Biochemist: How does a small protein grip a surface that mixes acidic side chains, which prefer water, with hydrophobic ones that favor burial? That is the problem at this site on a histidine phosphatase family protein from Actinomycetota.

The target is: MKHFVVRHADAGDRHRWKGPDDERPLSRKGRRQAEGVASLLGGEPVGKLWSSPFVRCLQTVEPLAHRLHLPFDAAPELAEGTGATGVLKLAMNADDNTVMCTHGDVVDALLDHLRGDGVDLGKKPRCSKGSTWVLDVSGGRVVAAAYLPAPG

The starting 65-residue minibinder is: MDKDKFKDFYKDIRLKLFLFYRRRLKKKFLSAIEKNKKNPFRFQIIKSIFGKILKFLIRLFFFVQ

Folding the sequences together gives this model.
């Protein structure tokens, strides 16, 4: 099974945003990146799409959801500050390939966990905004991970 | 108005409407939690109900059929 862990696209400068952080939207660059994510992953045989409830995550996967003809659900366990546990639980309990949109700190925690499990992440693993980590799950564990750079 | 600018305008209006309803849902959730703070079973039921309503709002405003 494959699980596509997407970090939300560009959402501008947090320090310039005046509203609640979970309402901070994608920038224009981020909206273009979201269309690019849809182009990149739109051909994948995904059966489930999850997103952090933060607006920037919802917006990142909206174009992909339309391309796949899949609605997506909010998963609070993918929110900023939740660590790797939510991503791993959703991946291990899934009955199909998934897309999970989340935050940089969650992806960083995931990568640390996978490295501790002996998964080869390459020399300098990254998680740029709008990028995707593709997890290969077999036998109840992640056996491989590959990085897809952010589009555009 | 060209179609790219219209799409951005439409998406901005949808986002504002979504946030209007999500803020109201959050207020109702917090009120329901306070009203039922003496009943731990109701806390889980309330979370489930408000989770389902949020799921509906996301599908309504982010997945146009």
């Amino acid at each position: 099974m494959k699980h596509f862990v997407v970090r939300h696209a560009d959402a501008g400068d947090r320090h310039r945003w005046k509203g609640p952080d979970d309402e901070r939207p994608l920038s224009r660059k981020g909206r273009r990146q979201a269309e690019g994510v849809a182009s990149l992953l739109g051909g994948e045989p995904v059966g489930k799409l999850w997103s952090s409830p933060f607006v920037r995550c919802l917006q990142t996967v909206e174009p992909l959801a339309h391309r796949l003809h899949l609605p997506f659900d909010a998963a609070p366990e993918l929110a900023e500050g939740t660590g790797a546990t939510g991503v791993l639980k959703l991946a291990m309990n899934a009955d199909d390939n998934t897309v999970m949109c989340t935050h940089g700190d969650v992806v960083d925690a995931l990568l640390d966990h996978l490295r501790g499990d002996g998964v080869d992440l390459g020399k300098k693993p990254r998680c740029s905004k709008g990028s995707t980590w593709v997890l290969d799950v077999s036998g109840g564990r992640v056996v491989a991970a590959a990085y897809l750079p952010a589009p555009g | 108005m060209d179609k790219d600018k219209f799409k951005d305008f439409y998406k901005d209006i949808r986002l504002k409407l979504f946030l209007f309803y999500r803020r109201r849902l959050k207020k109702k959730f917090l009120s329901a939690i306070e009203k039922n703070k003496k009943n731990p079973f109701r806390f889980q039921i309330i979370k489930s109900i408000f989770g389902k309503i949020l799921k509906f709002l996301i599908r309504l405003f982010f997945f146009v059929q």

Structural biologist: Every structure and binding effect here is computed, not measured. Each mutant is built on and compared with the template, the best design so far, which changes only when I say so.

Biochemist: In the binder's first helix, R23 forms a salt bridge with target E23; in its second, L54 has no lasting contact. With R23G and L54K, would predicted binding stay the same?

Structural biologist: No, it would fall sharply, and no reliable pose emerges. Glycine removes the charge and may loosen the helix, but L54K could also be responsible.

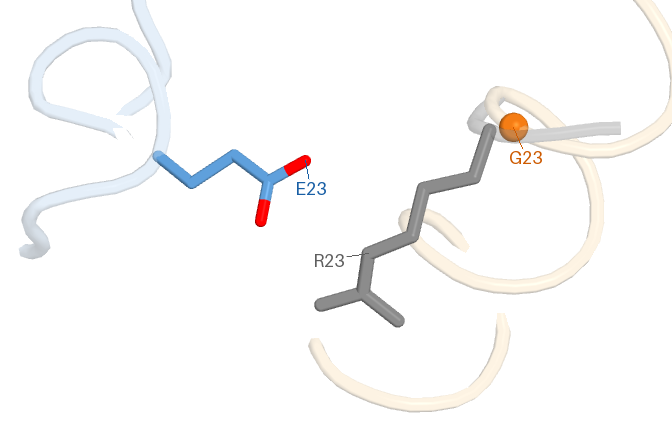
R23G near target E23, with the old side chain gray, the new one orange and target residues blue. Only one of the repeated predictions is pictured each time, with dashes for its possible hydrogen bonds; a bond that most other predictions lack is treated as absent in the text.

Biochemist: Second-helix F62 packs against target L58, E62 and F72, with a backbone hydrogen bond to target H66. How does F62V change binding?

Structural biologist: It severely erodes predicted binding. Valine only grazes target E62 and F72, and is probably too short to fill the ring's space.

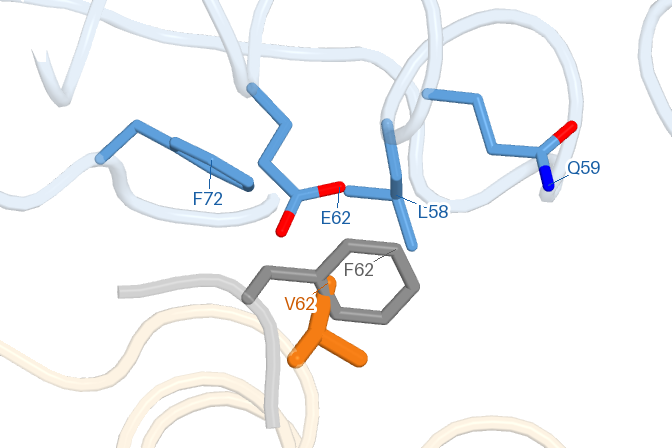
F62V with target L58, Q59, E62 and F72.

Biochemist: First-helix D8 brushes target R31, while second-helix F63 lies against target A65, H66, H69, L70 and P71. Should D8A with F63M bind worse?

Structural biologist: No, about the same is predicted. Alanine makes no stable contact, and binder K11 loses its salt bridge to target E35. Methionine packs against target A65, H66, P71 and F72, so a flexible hydrophobic chain may serve here.

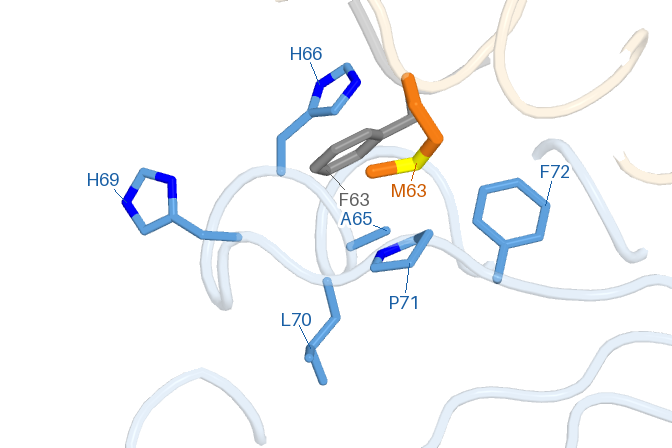
F63M with target A65, H66, H69, L70, P71 and F72.

Biochemist: Second-helix F61 just reaches target E62. With F61R alone, would binding hold steady?

Structural biologist: No, it is predicted to decrease. Arginine pairs with target E62, but binder R14 loses that partner, suggesting competition. Binder Q65 gains a hydrogen bond to target H66, while binder K11 and L15 lose their hold on target E35 and V55.

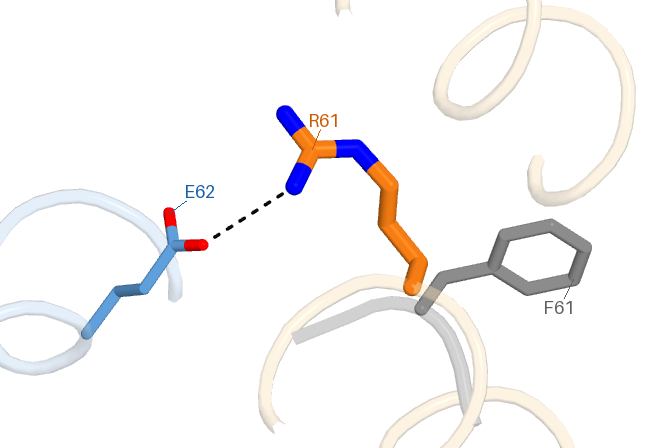
F61R with target E62.

Biochemist: Second-helix K55 packs against target D73 and forms a salt bridge with it. What does K55H do?

Structural biologist: It leaves modelled binding much as it is. Histidine rests on target D73 and A74 and hydrogen-bonds to the latter's backbone, perhaps offsetting the lost salt bridges of binder K55 and K11.

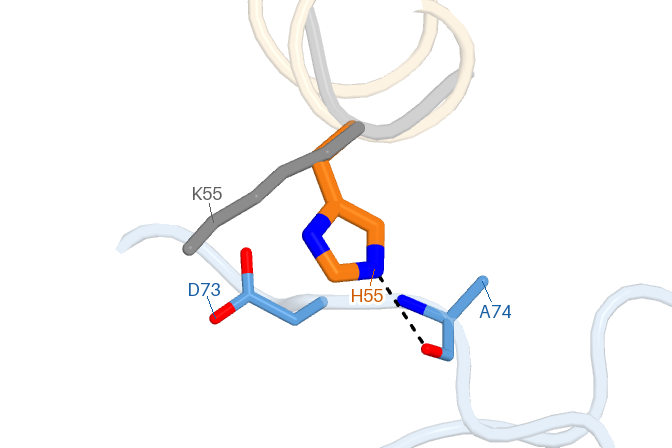
K55H with target D73 and A74.

Biochemist: Should K55N, replacing that same partner of target D73, bind worse than the template?

Structural biologist: No, it is expected to bind better, and becomes the template. Asparagine packs against target D73 and hydrogen-bonds to the target's A74 backbone, although binder R59 now sits near a like charge, target K48. Histidine makes that bond too, so the compact amide may simply fit this loop better.

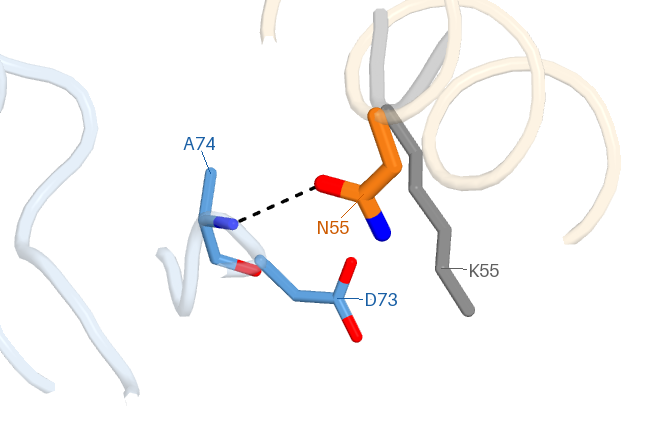
K55N with target D73 and A74.

Biochemist: F62S replaces the ring on target L58, E62 and F72, and V64I a neighbor skimming target H66. Would binding be unchanged?

Structural biologist: No, the prediction is a decrease. Serine packs only against target E62, isoleucine makes no lasting contact, and binder F63 leaves target H66 and H69. Losing the ring is the likelier cause, though the replacements come together.

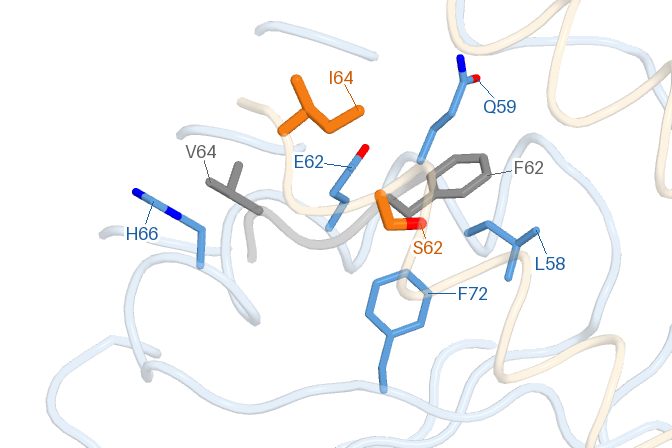
F62S and V64I with target L58, Q59, E62, H66 and F72.

Biochemist: Neither G51 in the binder's second helix nor Q65 at its tail contacts the target consistently. How do G51N and Q65A affect binding?

Structural biologist: They boost predicted binding, and both enter the template. Asparagine merely grazes target P76, alanine has no stable partner, and binder F63 loses target H66, so contacts don't explain the gain. Replacing glycine might steady the helix, but neither replacement can be credited alone.

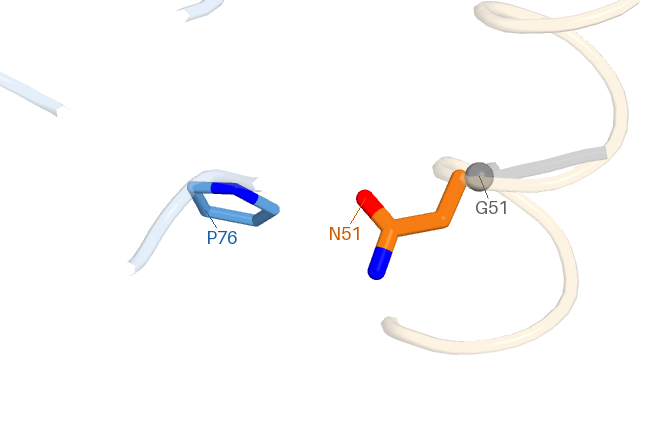
G51N with target P76.

Biochemist: In the first helix, D4 has no regular partner, while D8 now forms a salt bridge with target R31. Should D4E with D8E bind worse?

Structural biologist: No, it should roughly match the template in the model. Binder E4 stays free and E8 keeps the bridge, which apparently accommodates either acid.

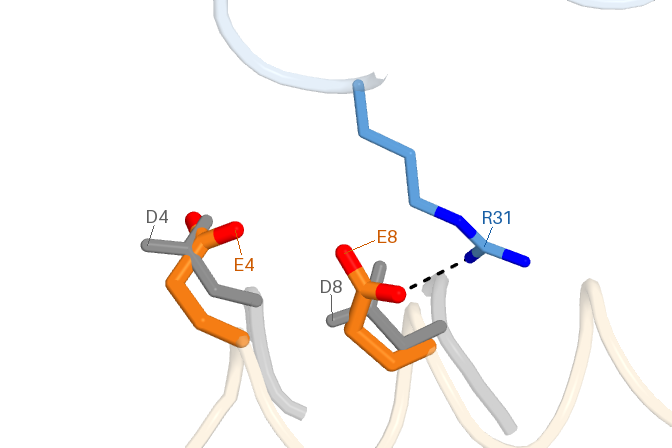
D8E and D4E with target R31.

Biochemist: First-helix F18 rests on target L58, and K26 pairs with target D22. Would binding stay the same with F18S and K26H?

Structural biologist: No, it is predicted to drop steeply, with no dependable pose. Serine gives up hydrophobic bulk and histidine is mostly uncharged; either could matter.

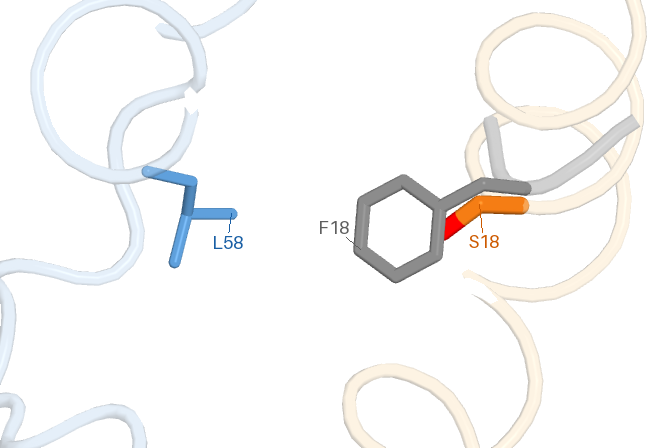
F18S with target L58.

Biochemist: What does D4E do alone, at that position without a partner?

Structural biologist: It leaves computed binding essentially as is. Glutamate keeps the charge and likewise makes no steady contact.

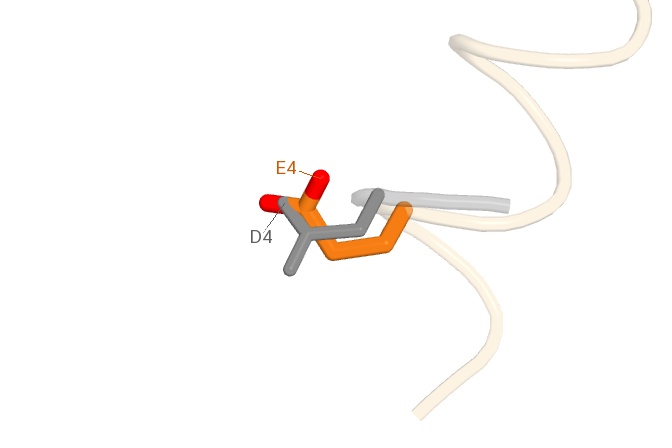
D4E, with no target residue close enough to draw.

Biochemist: First-helix R22 forms a salt bridge with target D22 and hydrogen-bonds to the backbone of target D22 and P53. Should R22S bind worse?

Structural biologist: Yes, far worse by prediction. Serine holds none of these, and a new bridge from binder K26 to target E23 doesn't compensate. Arginine's reach, charge and hydrogen-bond donors probably make it an anchor.

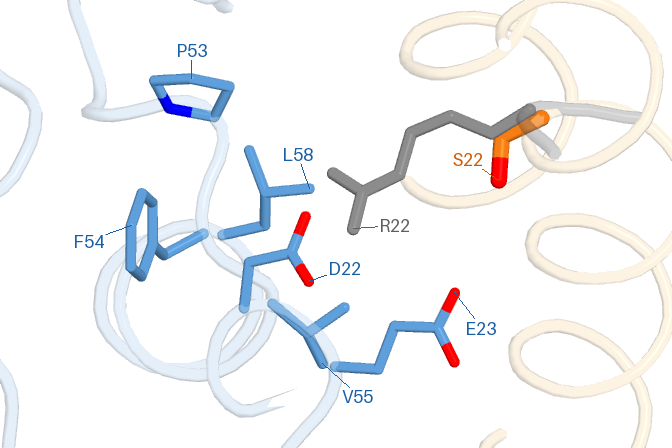
R22S with target D22, E23, P53, F54, V55 and L58.

Biochemist: First-helix L19 packs against target E23. If L19Q were the only difference, would binding hold?

Structural biologist: No, it would decline in the model. Glutamine still lies against target E23, but binder R22 loses its bridge to target D22. Leucine may help position that arginine.

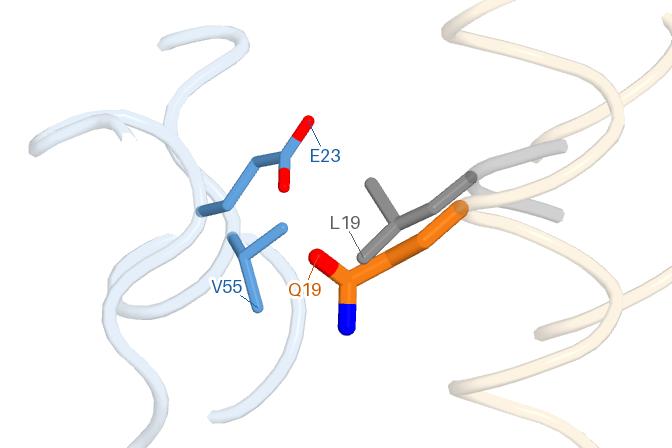
L19Q with target E23 and V55.

Biochemist: Second-helix F56 has no persistent target contact. What is the effect of F56I?

Structural biologist: Predicted binding stays about level. Isoleucine also stays off the target, which probably explains the tolerance.

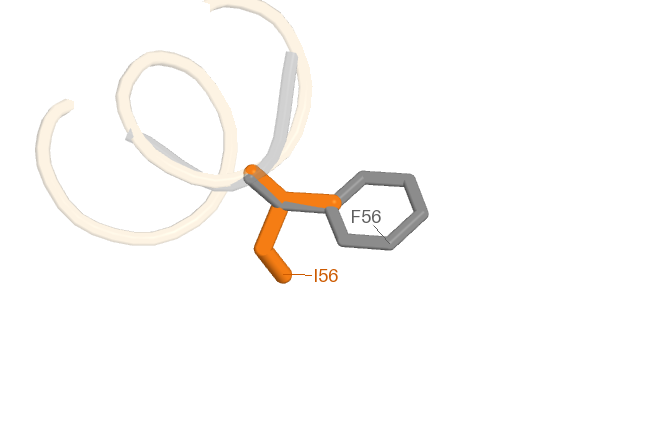
F56I, with no target residue near enough to show.

Biochemist: In the second helix, N51 grazes target P76, and I58 packs against target L58, F72 and A74. Should N51H with I58V bind worse?

Structural biologist: No, similar binding is expected. Histidine settles against target P76, while the shorter valine keeps target L58 and F72 but loses A74. The effects may be small or may cancel.

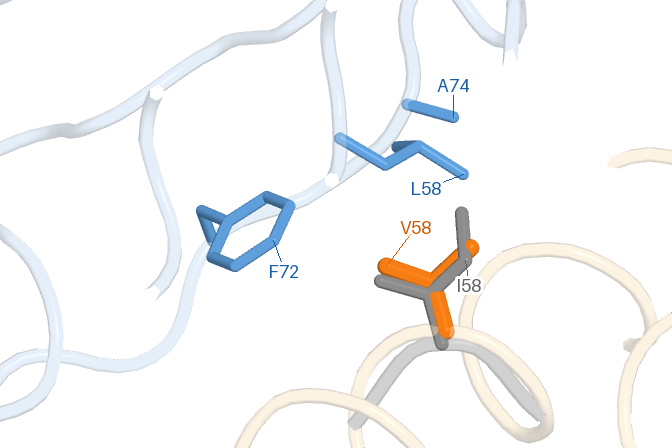
I58V with target L58, F72 and A74.

Biochemist: Would binding remain the same with F62Q, replacing the ring that meets target L58, E62 and F72?

Structural biologist: No, modelled binding would decrease. Glutamine hydrogen-bonds to target E62 and still touches target F72, but loses target L58, while binder F63 slips off target A65, H69 and L70. A polar bond seems a poor substitute for the ring's packing.

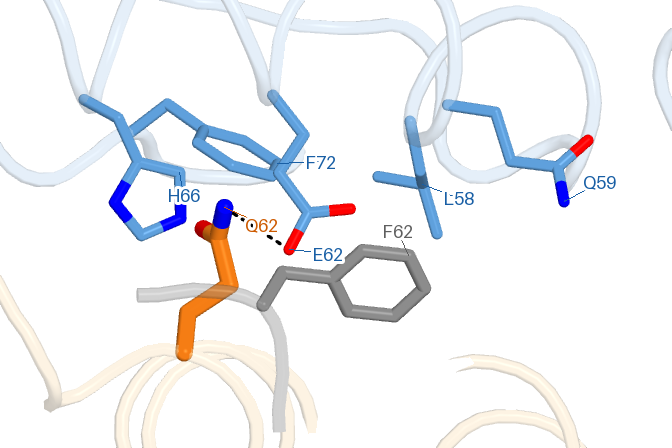
F62Q with target L58, Q59, E62, H66 and F72.

Biochemist: First-helix L15 sits against target V55. How does L15F change binding?

Structural biologist: It weakens predicted binding. The ring reaches target V55 and Q59, and some packing appears elsewhere, but binder D8 loses target R31, binder R22 its bond to the target's D22 backbone, and binder F62 target L58. The extra bulk probably shifts the binder.

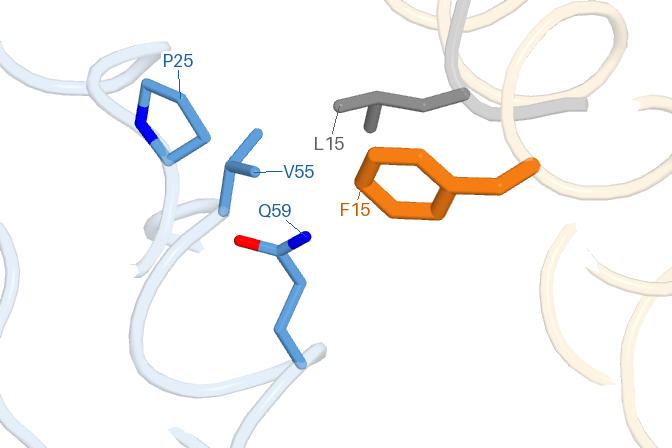
L15F with target P25, V55 and Q59.

Biochemist: L15A replaces the leucine on target V55, and F62L the ring on target L58, E62 and F72. Should this mutant bind worse?

Structural biologist: Yes, much worse is predicted, and no convincing pose is found. Shrinking hydrophobic side chains on both helices may leave too little packing, though their shares can't be separated.

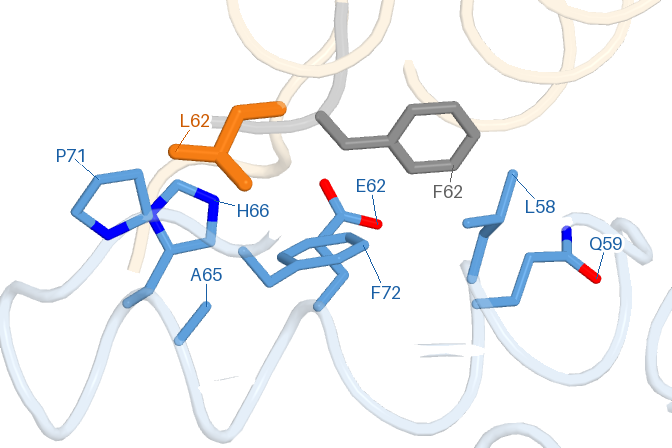
F62L laid onto the template's pose, with target L58, Q59, E62, A65, H66, P71 and F72.

Biochemist: Which design comes out best overall?

Structural biologist: The template carrying G51N, K55N and Q65A, predicted to bind far better than the start, with a confidently modelled interface.

Its sequence is: MDKDKFKDFYKDIRLKLFLFYRRRLKKKFLSAIEKNKKNPFRFQIIKSIFNKILNFLIRLFFFVA

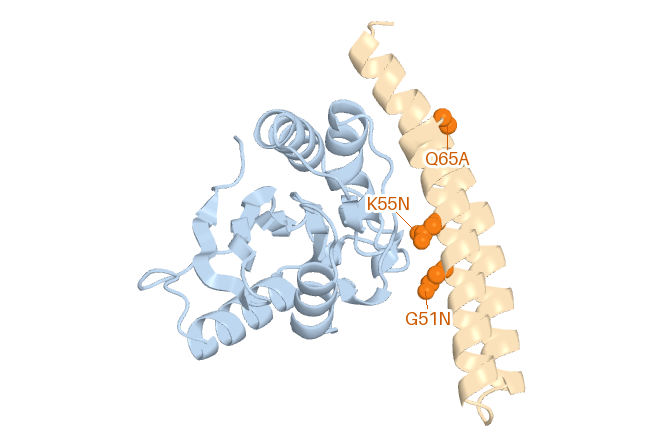
The final complex, with the target pale blue, the binder pale orange and side chains differing from the start as orange spheres.

Biochemist: So what does this target want from a binder?

Structural biologist: The predictions favor a hydrophobic center flanked by charged partners. On the binder, keep aromatic F62 over target L58 and F72, and medium-sized L15 on target V55. Binder R22 should reach target D22 and the P53 backbone, with L19 beside it, and the compact amide of binder N55 suits the target's A74 backbone.

Binder F18, R23 and K26 look worth keeping, though each is changed only in a pair. Binder positions 58 and 63 appear to accept other hydrophobic side chains, and 4 and 56 tolerate similar residues. Avoid small or polar residues at binder 62, extra bulk at 15, shortening R22, and an arginine at 61 that may compete with binder R14 for target E62.